Q: Which surface does this nanobody cover on its target, a carboxypeptidase regulatory-like domain-containing protein from Adhaeretor mobilis?

Target: MGCGQFAALALLLAVFGGCAEEVRNPNGRVLVTGEVQYNGKPLTGGSASFAVADNRRRKSRGLIKPDGTFIITNVPMGAVVISIETDSMYYGARDMYVEIPKKYTSYDTSGFTGEVKEEDNHFVLKLVDE

Starting nanobody: QVQLQESGGGLVQAGGSLRLSCAASGSTSSLFLMGWYRQAPGKEREFVAGIINTGSTYYADSVKGRFTISRDNDTVYLQMNSLKPEDTAVYYCAAIEVSRSGGRNSKSYWGQGTQVTVSS

A: It covers strands around target T33, T69, I71 and H122, and loops carrying D67 and D120. Numbering is sequential along each chain, without an antibody scheme. All structures and outcomes here are computed, and none has been checked by experiment.

Q: What does the binder change I52T do in CDR2?

A: Predicted binding is unchanged. I52 rests against target T69, whereas the smaller, polar threonine only grazes I71. That packing seems dispensable here, and the starting design remains the current lead.

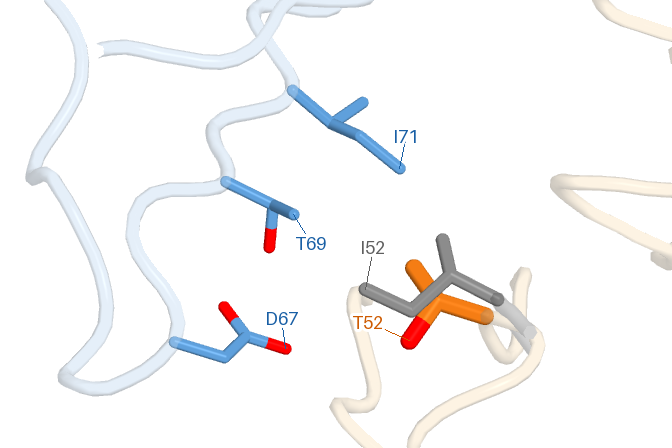
I52T is shown near target D67, T69 and I71, with the old side chain gray, the new one orange and target residues blue. The close-ups each come from a single predicted structure, whose polar contacts are dashed; the text follows the consensus of the predictions, so the two can differ.

Q: What about S108T in CDR3?

A: It comes out ahead in the prediction and becomes the current lead. Threonine keeps serine's backbone and side-chain hydrogen bonds to target D120, while binder F32 loses contact with target E35. The contacts don't explain the gain, though a branched side chain may hold the hydroxyl steadier.

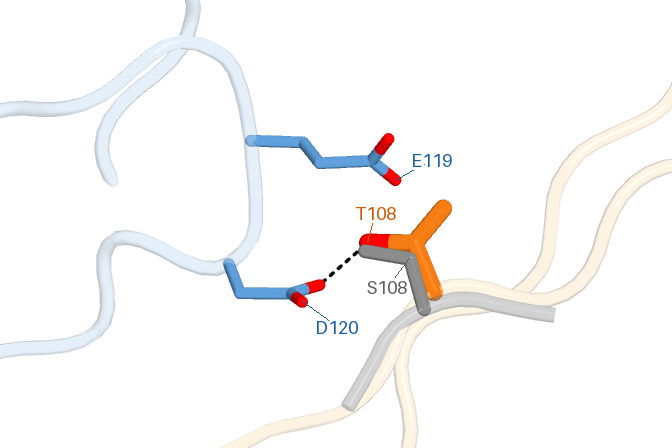
S108T is shown with target E119 and D120.

Q: And I96L, also in CDR3?

A: It ranks about level. Isoleucine only brushes target L31 and T33, while leucine, branching farther out, settles against T33. The closer fit brings no clear benefit, so the change is set aside.

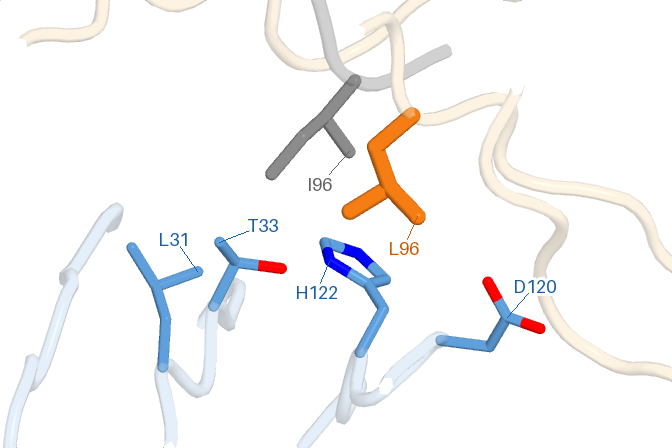
I96L is shown with target L31, T33, D120 and H122.

Q: How does I96L/S106A fare?

A: The pair is predicted to stabilize the complex and joins the current lead. L96 again meets target T33, and alanine lies against D120, which serine only skimmed. The binder shifts, and its R104 gains a salt bridge to target E35 and contact with V124. Since I96L alone is neutral, S106A appears to make the difference, though it may need the leucine.

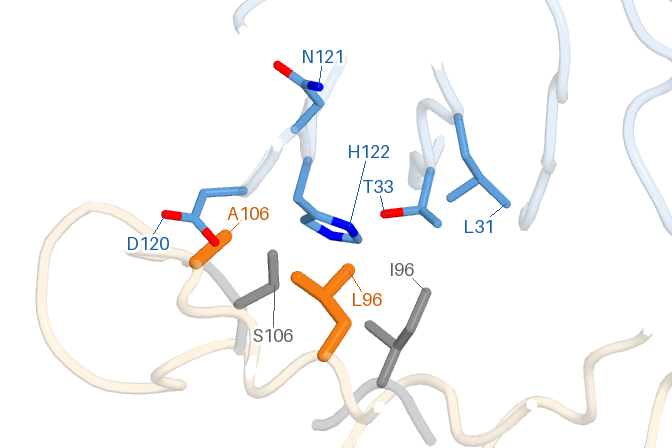
I96L/S106A is shown with target L31, T33, D120, N121 and H122.

Q: What happens with F32Q in CDR1?

A: It scores far below the current lead. The phenylalanine ring spans target T33, E35, T69 and H122, and with glutamine no reliable binding arrangement emerges. A flexible, polar side chain probably cannot replace that broad surface.

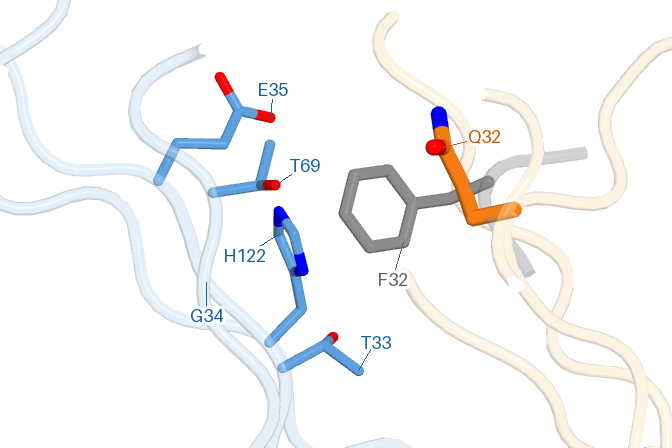
F32Q is shown with target T33, G34, E35, T69 and H122.

Q: And F32L?

A: Predicted binding is sharply reduced, again without a dependable placement. Leucine is hydrophobic too, which suggests that the ring's size and flat shape matter. F32 stays.

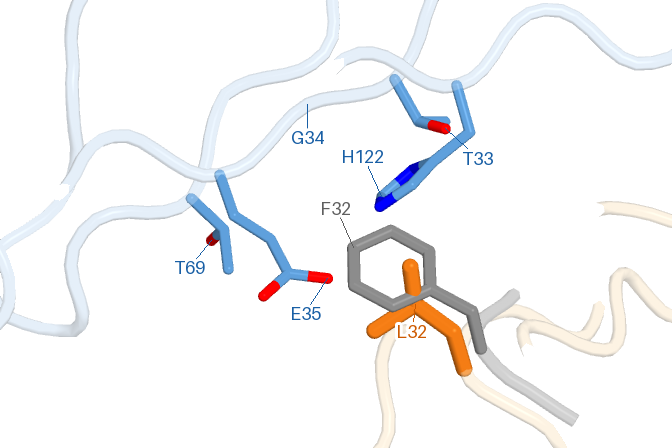
F32L is shown with target T33, G34, E35, T69 and H122.

Q: What does T108N do?

A: It ranks worse, so T108 is kept. Asparagine retains contact with target E119 and the hydrogen bonds involving backbone atoms, but loses the bond to D120's side chain. Serine and threonine both make that bond, so a short hydroxyl side chain seems to suit this carboxylate.

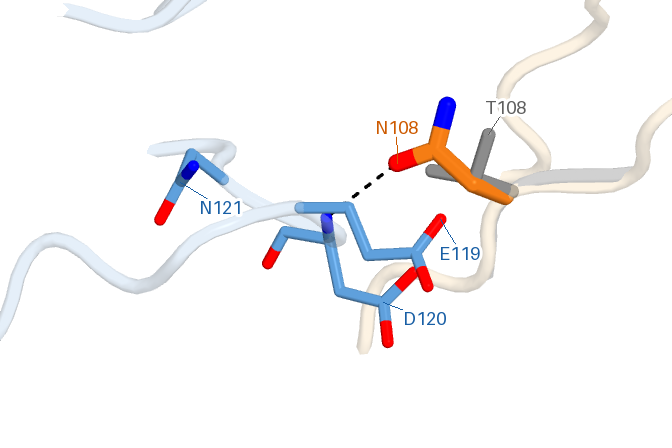
T108N is shown with target E119, D120 and N121.

Q: How about V98A in CDR3?

A: It falls far behind in the prediction and is dropped. Alanine still touches target H122, but the binder shifts and its R104 loses E35 and V124. Valine's bulk may help seat the loop.

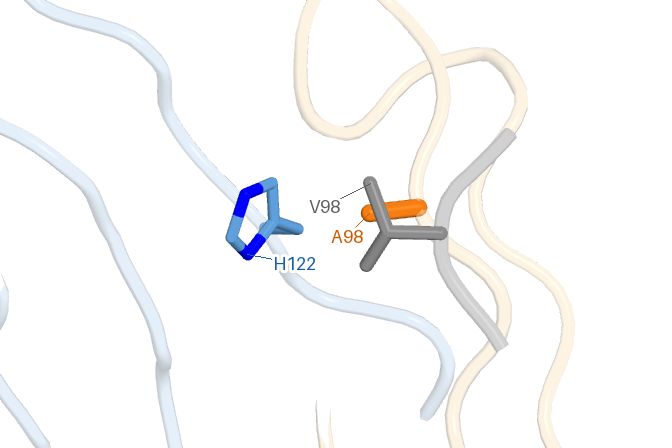
V98A is shown with target H122.

Q: What comes of S56E in CDR2?

A: It is predicted to destabilize the complex greatly, so S56 stays. Serine sits at the edge of target D67, and glutamate yields no trustworthy arrangement. A longer, negatively charged side chain would plausibly crowd and repel that aspartate.

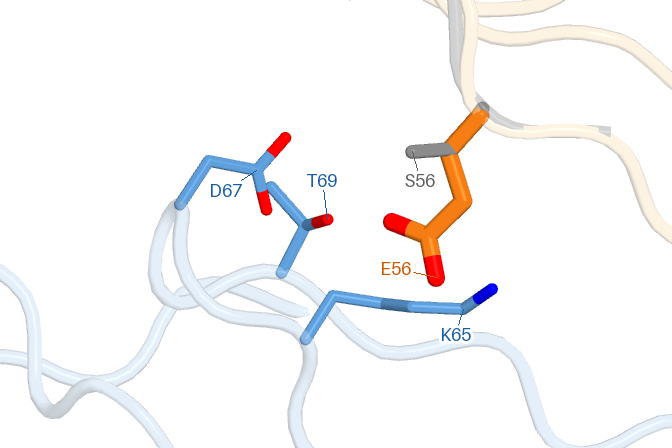
S56E, laid onto the earlier design's pose, is shown with target K65, D67 and T69.

Q: And nearby T54K?

A: It scores about the same and is not adopted. Threonine touches and hydrogen-bonds to target D67. Lysine keeps the contact but bonds to D67's backbone, with no predicted salt bridge despite the opposite charges.

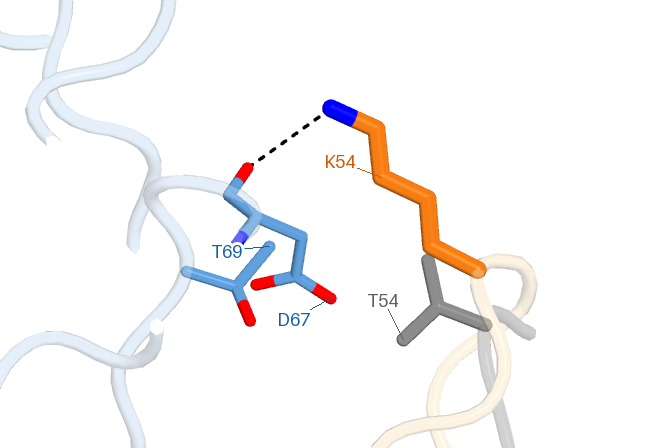
T54K is shown with target D67 and T69.

Q: What about A106K/T108K?

A: This design ranks far worse, and the current lead stands. A106 and T108 fit closely against the target's E119 and D120 loop, whereas the lysine pair has no convincing placement. Long side chains may not fit despite their complementary charge, but neither change can be blamed individually.

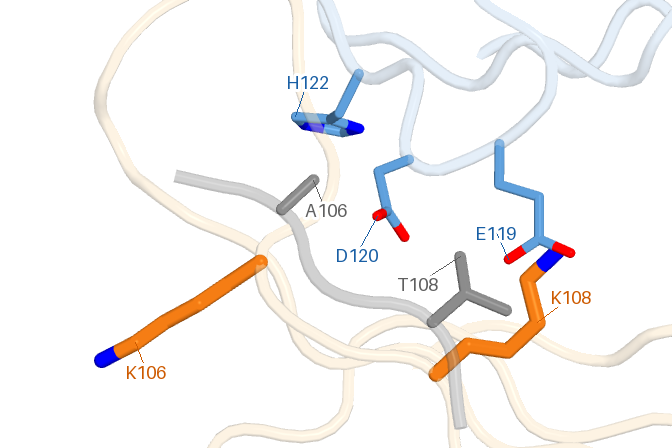
A106K/T108K is shown with target E119, D120 and H122.

Q: How does I52V do?

A: Predicted binding is improved, making this the current lead. Isoleucine presses on target T69 and I71, while valine only grazes them and D67. Binder Y58 gains hydrogen bonds to the backbone of target T69 and F70, although R104 loses its salt bridge. Removing a little bulk may let CDR2 settle better.

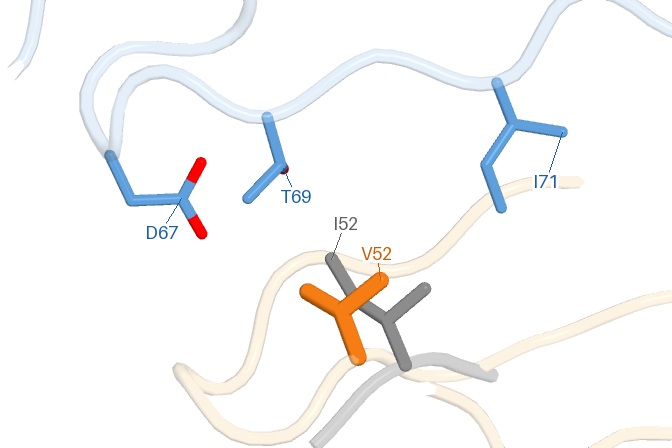
I52V is shown with target D67, T69 and I71.

Q: And V52T from there?

A: It scores far below valine, which stays. Threonine is similar in shape but polar. It loses the light touch on target T69, and binder Y58 loses its hydrogen bonds to T69 and F70. Threonine was neutral in the starting design, so its cost seems to depend on the surrounding changes and the residue it replaces.

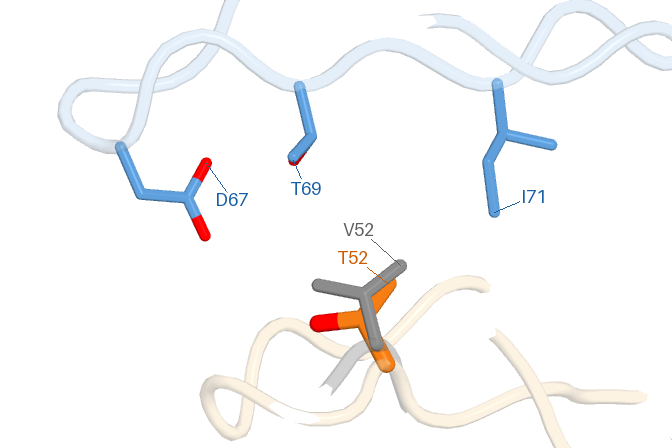
V52T is shown with target D67, T69 and I71.

Q: What does Y58F do in CDR2?

A: It makes no real difference in the prediction, and Y58 is retained. Phenylalanine still lies against target K65, F70 and I71 but lacks the hydrogen bonds to T69 and F70. The ring therefore seems to matter more, and those bonds alone are unlikely to explain the results at position 52.

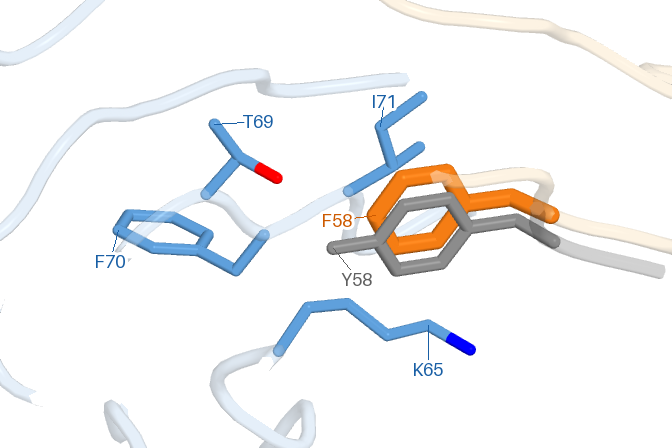
Y58F is shown with target K65, T69, F70 and I71.

Q: And V98S?

A: Predicted binding is greatly reduced, and V98 stays. Valine rests on target H122, which serine hardly reaches. Together with alanine, this points to a need for nonpolar bulk against the histidine.

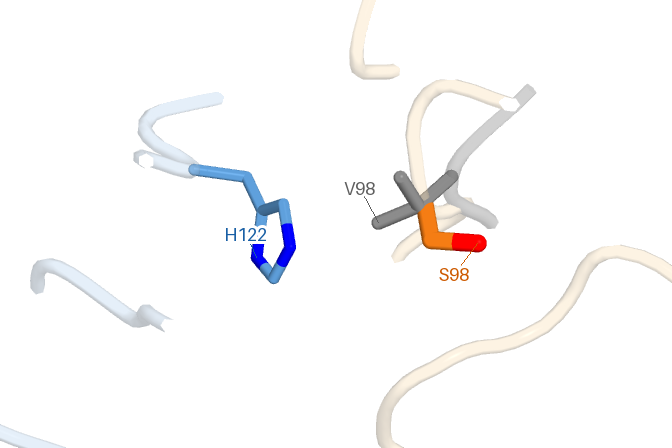
V98S is shown with target H122.

Q: Which design is best overall?

A: The one carrying I52V/I96L/S106A/S108T, which ranks far better than the start and has a confidently predicted interface.

Final nanobody: QVQLQESGGGLVQAGGSLRLSCAASGSTSSLFLMGWYRQAPGKEREFVAGIVNTGSTYYADSVKGRFTISRDNDTVYLQMNSLKPEDTAVYYCAALEVSRSGGRNAKTYWGQGTQVTVSS

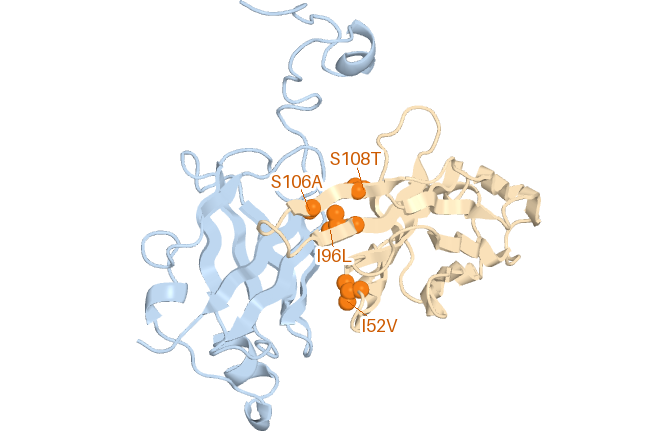
The final complex is shown with the target pale blue, the binder pale orange and the changed side chains as orange spheres.

Q: What does this target want from a binder?

A: The predictions favor phenylalanine at binder position 32, across target T33, E35, T69 and H122, and valine at 98 against H122. In CDR2 they favor valine at 52, serine at 56 beside target D67, and a ring at 58 over K65, F70 and I71, with its hydroxyl optional. Position 54 accepts threonine or lysine. At target D120 they favor threonine at 108 and alanine at 106, accompanied by leucine at 96.

They disfavor losing the ring at 32, shrinking 98, glutamate at 56, asparagine at 108, paired lysines at 106 and 108, and threonine in place of V52. Close fit appears to count for more here than added charge.